# Nanobody variants against a TIGR02450 family Trp-rich protein

The target, a TIGR02450 family Trp-rich protein from Betaproteobacteria: MPVRLNPRKLLLSKWTAVQPQHKEKHFLVTRVLLPDDPSQPITEVELEAVYTRRSRIIAWQALTDSSCWRQGWL

The starting binder, a nanobody (VHH): QLQLVESGGGLVQAGGSMRLSCAASRNIGYYLMGWHRQAPGKQRELVAKILRTYTMYADSVKGRFTISRDNTKNTVYLQMNSLKVEDTAVYYCAAEYPGNDKIYWGQGTQVTVSS

The predicted pose of the binder on its target:
């Protein structure tokens, strides 16, 4: 079942990958990408692996998949 | 064990400025550092967080407060401008490290804003 999140509150939220790859277990949301039109929903965040500092842009809803992500640095 | 020591609090007149400091006992480069505050009779609330250059602020302090760090001194700062009576609280430094869900807290420093 997906976890319900508020994308407006995701900035600097902490995440743990359930199946870590490439020494990338712990992540931080470093940016919430605001749409040009503020009436439109937020769709994307920047997620950074803390150890490697590698970043990627993802749909924030991906974080609701508990088979892939746990909230916190576990 | 990481230790955090806050300083810089005190009494200030509304509209004034104050800078808090949080000295860490070891390198904080991988820690998510933050400031929280607790007013009398209220729950502790997040004020600001910083990791490297990334910052986040509570809506109530945006534009007035600035979190920063000096990694050579293992110190995090909170510059508080345009202070309001509602900012009166004990301010706590916090640190979080990946792979540990413990939050390390300082002792707190009192900030009192008089009208």
């Amino acid at each position: 079942m997906p976890v319900r999140l508020n994308p407006r509150k995701l900035l600097l939220s902490k995440w743990t990958a359930v199946q870590p790859q490439h020494k990338e277990k712990h992540f931080l949301v470093t940016r919430v990408l605001l749409p040009d039109d503020p009436s439109q929903p937020i769709t994307e965040v920047e997620l950074e692996a803390v150890y490697t500092r590698r970043s990627r842009i993802i749909a924030w809803q991906a974080l609701t998949d508990s088979s892939c992500w746990r909230q916190g640095w576990l | 064990q990481l230790q955090l020591v806050e300083s810089g609090g005190g009494l200030v007149q509304a509209g004034g400025s104050m800078r808090l400091s949080c000295a860490a006992s070891r390198n904080i480069g991988y820690y998510l550092m933050g400031w929280h505050r607790q007013a009398p009779g209220k729950q502790r609330e997040l004020v600001a967080k910083i990791l490297r250059t990334y910052t986040m602020y509570a809506d109530s302090v945006k534009g007035r407060f600035t979190i920063s760090r000096d990694n050579t001194k293992n110190t995090v700062y909170l510059q508080m401008n345009s202070l309001k009576v509602e900012d009166t609280a004990v301010y706590y430094c916090a640190a979080e490290y990946p792979g540990n869900d413990k939050i390390y807290w300082g002792q707190g420093t009192q900030v009192t804003v008089s009208s």

The site spans target strands carrying Leu12, Lys14, His26, Leu28, Thr30, Glu48 and Arg53, and loops carrying Leu11, Val50, Tyr51, Trp73 and Leu74. All three of the binder's CDR loops touch it. Numbering is sequential along each chain and follows no antibody scheme.

All structures and outcomes here are computed predictions about the interface, not measurements. Each step makes swaps in the template, the best binder so far, and they carry forward only if the variant comes out ahead.

## Step 1

Q: How does Tyr54Arg + Asn100Trp compare with the starting template?

A: It comes out far behind in the prediction. Binder Tyr54 rests on target Thr30 and hydrogen-bonds to Glu48, while binder Asn100 only grazes target Trp73. The variant cannot be placed reliably. Losing the tyrosine is a plausible cause, though neither swap is tested alone.

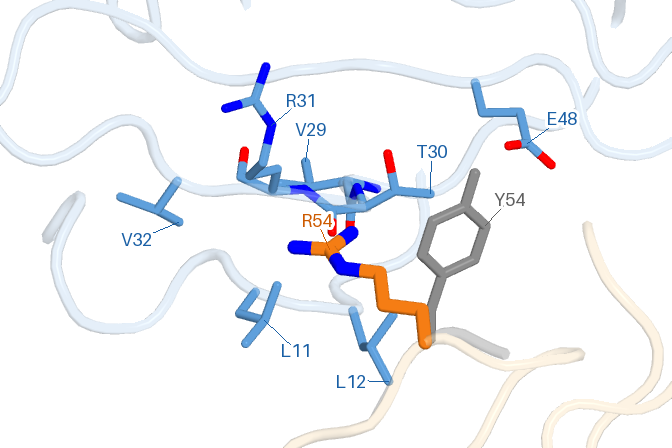
Tyr54Arg laid onto the template's pose, with the old side chain gray, the new one orange and target residues, including Thr30 and Glu48, blue. Dashes in these pictures mark polar contacts in a single prediction; the text goes by what most predictions agree on, which may be fewer bonds.

## Step 2

Q: What does Glu96Ile + Pro98Thr do in CDR3?

A: The prediction puts it far behind. Binder Glu96 forms a salt bridge with target Lys14, and binder Pro98 nestles against target His26, Val50 and Trp73. The new contacts are uncertain, but isoleucine cannot pair with a charge, which may explain part of the drop.

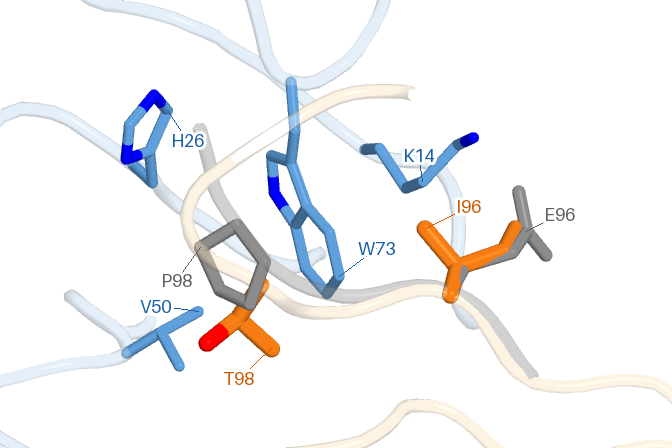
Glu96Ile + Pro98Thr on the template's pose, near target Lys14, His26, Val50 and Trp73.

## Step 3

Q: How do adjacent CDR2 arginines, Tyr54Arg + Thr55Arg, fare?

A: They come out behind, with no dependable pose. Binder Thr55 only brushes target Leu11 and Leu12, so the clearer sacrifice is again the tyrosine. Arginine could in principle pair with target Glu48, but may be a poor substitute for a ring against Thr30.

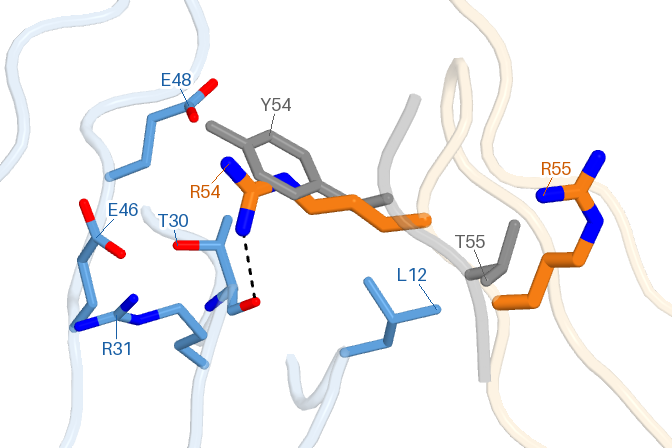
Tyr54Arg + Thr55Arg near target Leu12, Thr30, Arg31 and Glu48.

## Step 4

Q: Where does Leu32Gln + Pro98Ala land?

A: Far behind in the prediction. Binder Leu32, in CDR1, lies against target Lys14 and Trp73, and binder Pro98 meets the same tryptophan. Making one polar and the other smaller probably weakens nonpolar packing there, although no reliable structure confirms this.

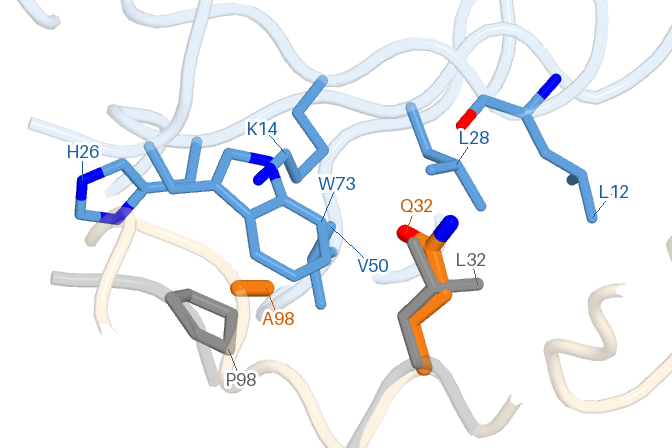
Leu32Gln + Pro98Ala on the template's pose, with target Lys14, His26 and Trp73.

## Step 5

Q: What follows from Met56Asp + Glu96Gln + Pro98Ile?

A: The variant falls far behind, and its placement is unresolved. Aspartate puts a charge where binder Met56, in CDR2, covers target Leu11 and Leu12. Glutamine removes the charge facing target Lys14, and isoleucine reshapes the contact with His26, Val50 and Trp73. Their effects cannot be separated.

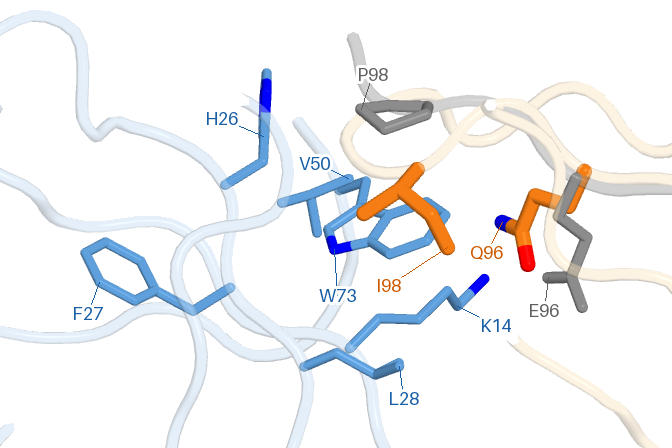
Glu96Gln + Pro98Ile on the template's pose, beside target Lys14, His26, Val50 and Trp73.

## Step 6

Q: How does the nonpolar trio Lys49Leu + Pro98Met + Asn100Leu rank?

A: It comes out far behind in the prediction. Binder Lys49, in CDR2, leans on target Leu12 and hydrogen-bonds to its backbone, a bond leucine's side chain cannot make. The other swaps alter CDR3 beside target Trp73. Without a trustworthy pose, the lost bond is only a suspect.

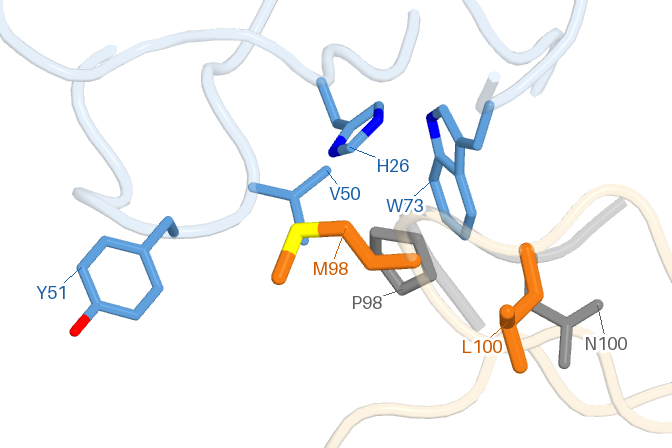
Pro98Met + Asn100Leu with target His26, Val50, Tyr51 and Trp73.

## Step 7

Q: What about Leu32Ile + Leu51Phe + Asp101Met, one swap per CDR?

A: This combination ends up behind. In the template, binder Leu32 meets target Lys14 and Trp73, binder Leu51 meets target Leu28, and binder Asp101 skims target Trp73 and Leu74. Both leucine replacements stay hydrophobic, so shape may matter, but the uncertain pose leaves the result unexplained.

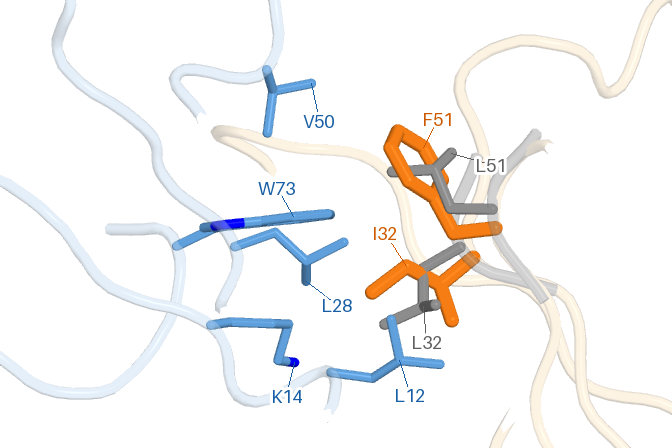
Leu32Ile + Leu51Phe among target Lys14, Leu28, Val50 and Trp73.

## Step 8

Q: What happens with the smaller side chains of Leu32Val + Tyr54Gly + Thr55Ala?

A: The design comes out far behind, with no settled placement. Valine has less reach toward target Lys14 and Trp73, and glycine removes the side chain that meets Thr30 and Glu48. These losses likely matter more than trimming the binder's peripheral Thr55.

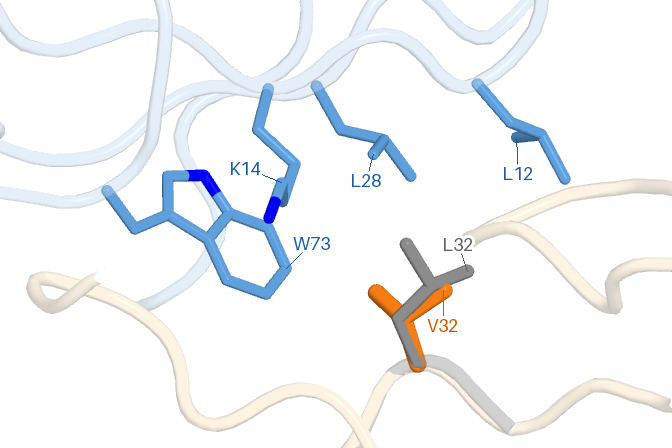
Leu32Val on the template's pose, near target Lys14 and Trp73.

## Step 9

Q: How does Arg52Gln + Met56Leu + Tyr97Phe compare?

A: The prediction leaves it far behind. Binder Arg52, in CDR2, makes a salt bridge with target Glu48 while lying against the like-charged Arg53. Glutamine removes attraction and repulsion together, perhaps at a net cost. The other swaps are conservative, at target Leu11 and Leu12 and at the fringe of Trp73, but no firm pose clears them.

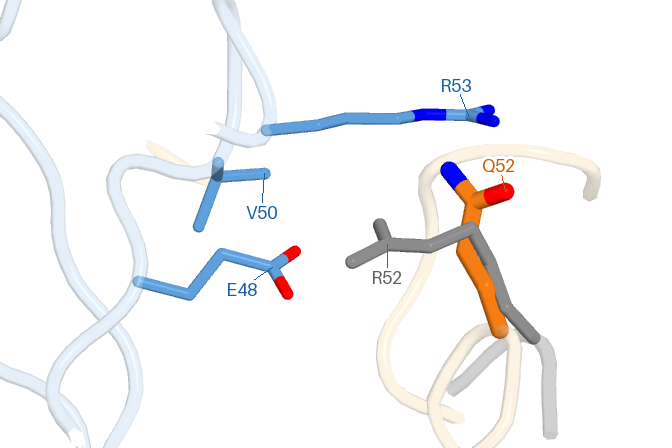
Arg52Gln on the template's pose, with target Glu48, Val50 and Arg53.

## Step 10

Q: Where does Met56Asp + Pro98Val rank?

A: It too comes out far behind and cannot be positioned with confidence. Valine keeps a nonpolar group for target Val50 and Trp73, whereas aspartate offers a charge to Leu11 and Leu12. Chemistry points toward the aspartate, though this pair does not isolate it.

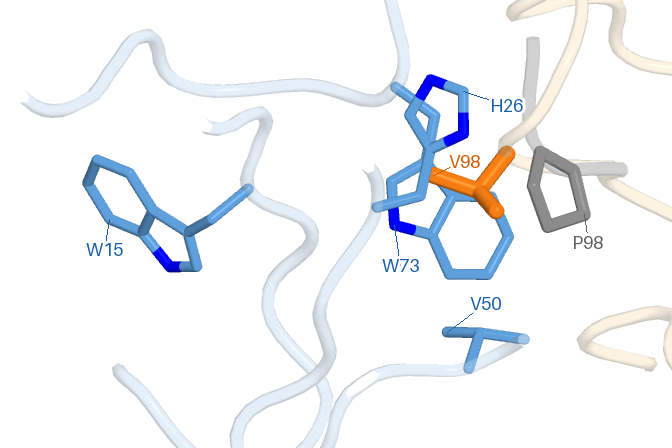
Pro98Val on the template's pose, beside target His26, Val50 and Trp73.

## Step 11

Q: What is the effect of Tyr30Ile + Leu32Lys + Lys49Val?

A: The variant lands far behind in the prediction. Binder Tyr30, in CDR1, hardly reaches target Arg53, so it has little contact to lose. Lysine at 32 may repel target Lys14, and valine at 49 gives up the hydrogen bond to target Leu12. No reliable pose tests either explanation.

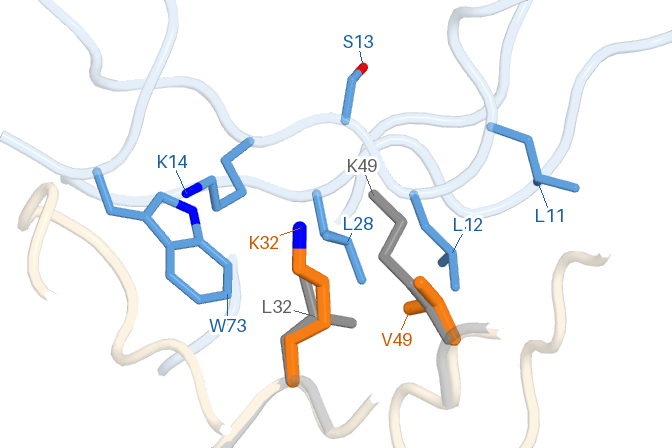
Leu32Lys + Lys49Val on the template's pose, near target Leu12, Lys14 and Trp73.

## Step 12

Q: How do the aromatic swaps Leu32Tyr + Lys49Tyr + Thr55Phe fare?

A: They come out far behind the template, still the starting design. The new contacts are unclear. Rings may crowd target Lys14, Trp73 and Leu12, where binder Leu32 and Lys49 already fit, and the lysine's bond to the target backbone is forfeited.

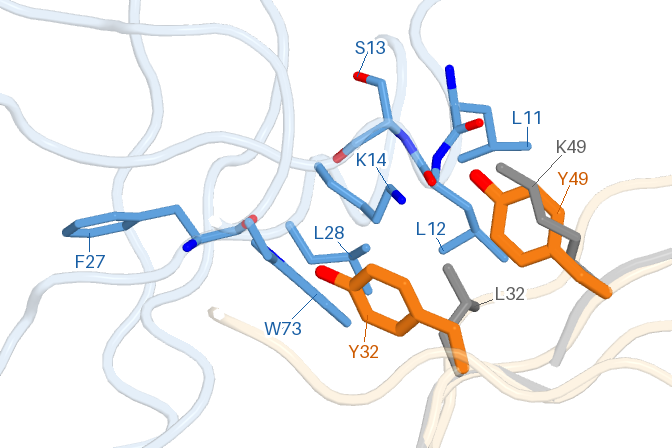
Leu32Tyr + Lys49Tyr on the template's pose, with target Leu12, Lys14 and Trp73.

## Step 13

Q: What does Tyr30Leu + Asn100Glu do?

A: It comes out ahead in the prediction and becomes the template. Where binder Tyr30 grazes target Arg53, the leucine settles against target Tyr51. Binder Glu100, like the asparagine, only brushes target Trp73. The new hydrophobic contact is the likelier source of the gain, though the swaps arrive together.

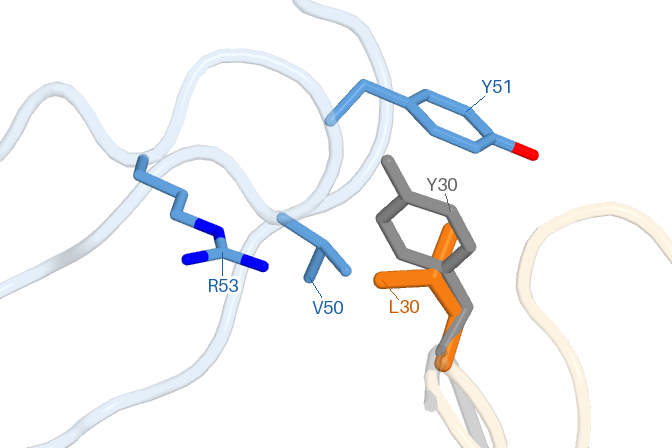
Tyr30Leu with target Val50, Tyr51 and Arg53.

## Step 14

Q: On this template, how does Leu51Phe + Tyr97Lys + Pro98Val rank?

A: The prediction puts it far ahead, and all three swaps carry forward. Binder Phe51 keeps the contact with target Leu28 and extends to Val50 and Trp73, plausibly filling this hydrophobic patch better. Binder Val98 retains proline's packing against target His26, Val50, Tyr51 and Trp73, though a backbone hydrogen bond to Tyr51 disappears. Position 97 remains marginal.

Elsewhere, binder Arg52 gains a hydrogen bond to the backbone of target Val50, binder Glu100 bonds backbone to backbone with target Trp73, and binder Asp101 meets target Leu74. Phe51 and Val98 each appear in a losing variant (steps 7 and 10), so the accompanying residues seem to matter.

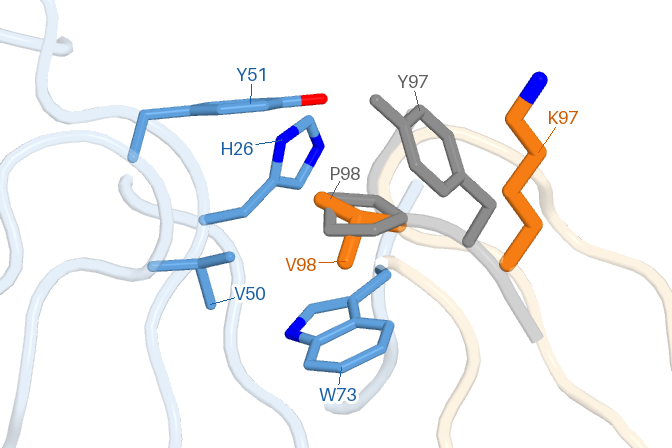
Tyr97Lys + Pro98Val near target His26, Val50, Tyr51 and Trp73.

## Step 15

Q: What changes with Val98Leu + Glu100Asp?

A: The variant comes out about level, so the template stays. Binder Leu98 touches the same target residues as valine. Binder Asp100 keeps the bond to target Trp73, as suits a contact made through the backbone. Binder Gly99 adds a backbone bond to that tryptophan without evident net benefit.

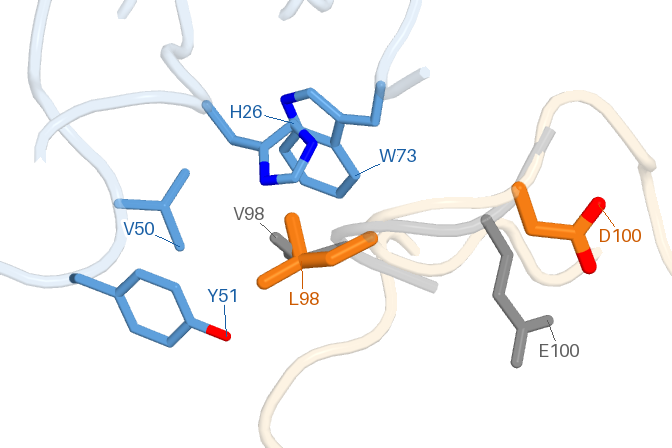
Val98Leu + Glu100Asp beside target His26, Val50, Tyr51 and Trp73.

## Step 16

Q: How does Gly29Tyr + Met56Asp + Val98Leu compare?

A: It comes out behind in the prediction. Binder Tyr29, in CDR1, hydrogen-bonds to target Arg53 where glycine has no steady contact, and binder Gly99 again bonds to target Trp73. Binder Asp56 and Leu98 keep their predecessors' neighbors. However, binder Lys49 loses its bond to target Leu12, and binder Glu96 its packing against target Lys14. Since Leu98 is tolerated in step 15, a charge against target Leu11 and Leu12 is the likelier problem, though Gly29Tyr may contribute.

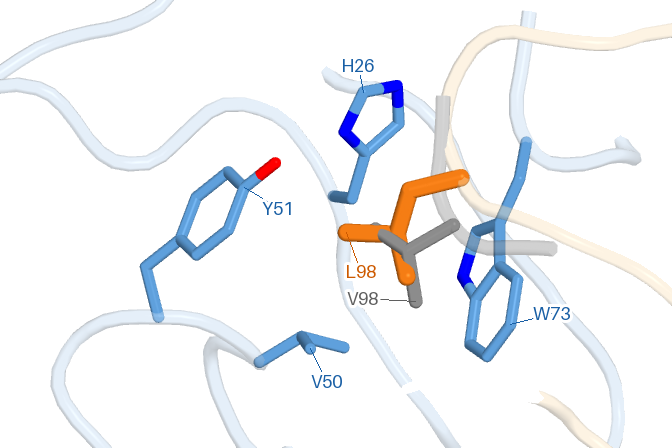
Val98Leu with target His26, Val50, Tyr51 and Trp73.

## What this target wants

The best design comes from step 14 and is far ahead of the start in the prediction. It carries Tyr30Leu + Leu51Phe + Tyr97Lys + Pro98Val + Asn100Glu.

Its sequence: QLQLVESGGGLVQAGGSMRLSCAASRNIGLYLMGWHRQAPGKQRELVAKIFRTYTMYADSVKGRFTISRDNTKNTVYLQMNSLKVEDTAVYYCAAEKVGEDKIYWGQGTQVTVSS

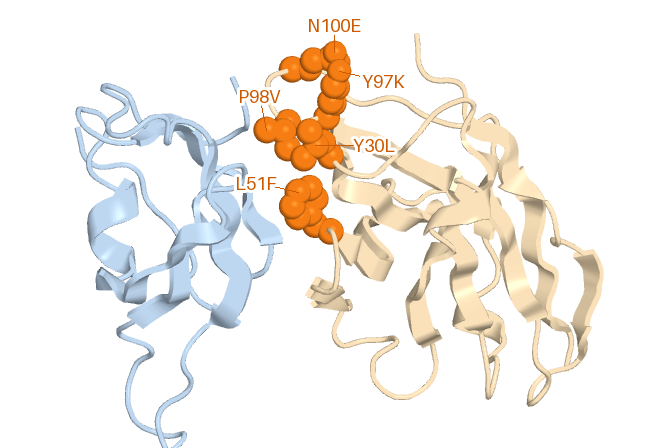
The final complex, target pale blue and binder pale orange, with side chains that differ from the start as orange spheres.

The predictions favor hydrophobic coverage of target Leu28, Val50, Tyr51 and Trp73, supplied together by binder Leu30, Leu32, Phe51 and valine or leucine at 98. Around that patch they favor matched polar partners: binder Glu96 for target Lys14, binder Arg52 and Tyr54 for target Glu48, and binder Lys49 for the backbone of target Leu12. Binder Met56 suits target Leu11 and Leu12, while position 100 engages through its backbone and accepts either acidic residue.

They disfavor variants that remove those polar partners, replace binder Leu32 or put aspartate at 56. Because every step combines swaps, these preferences for single positions remain inferences.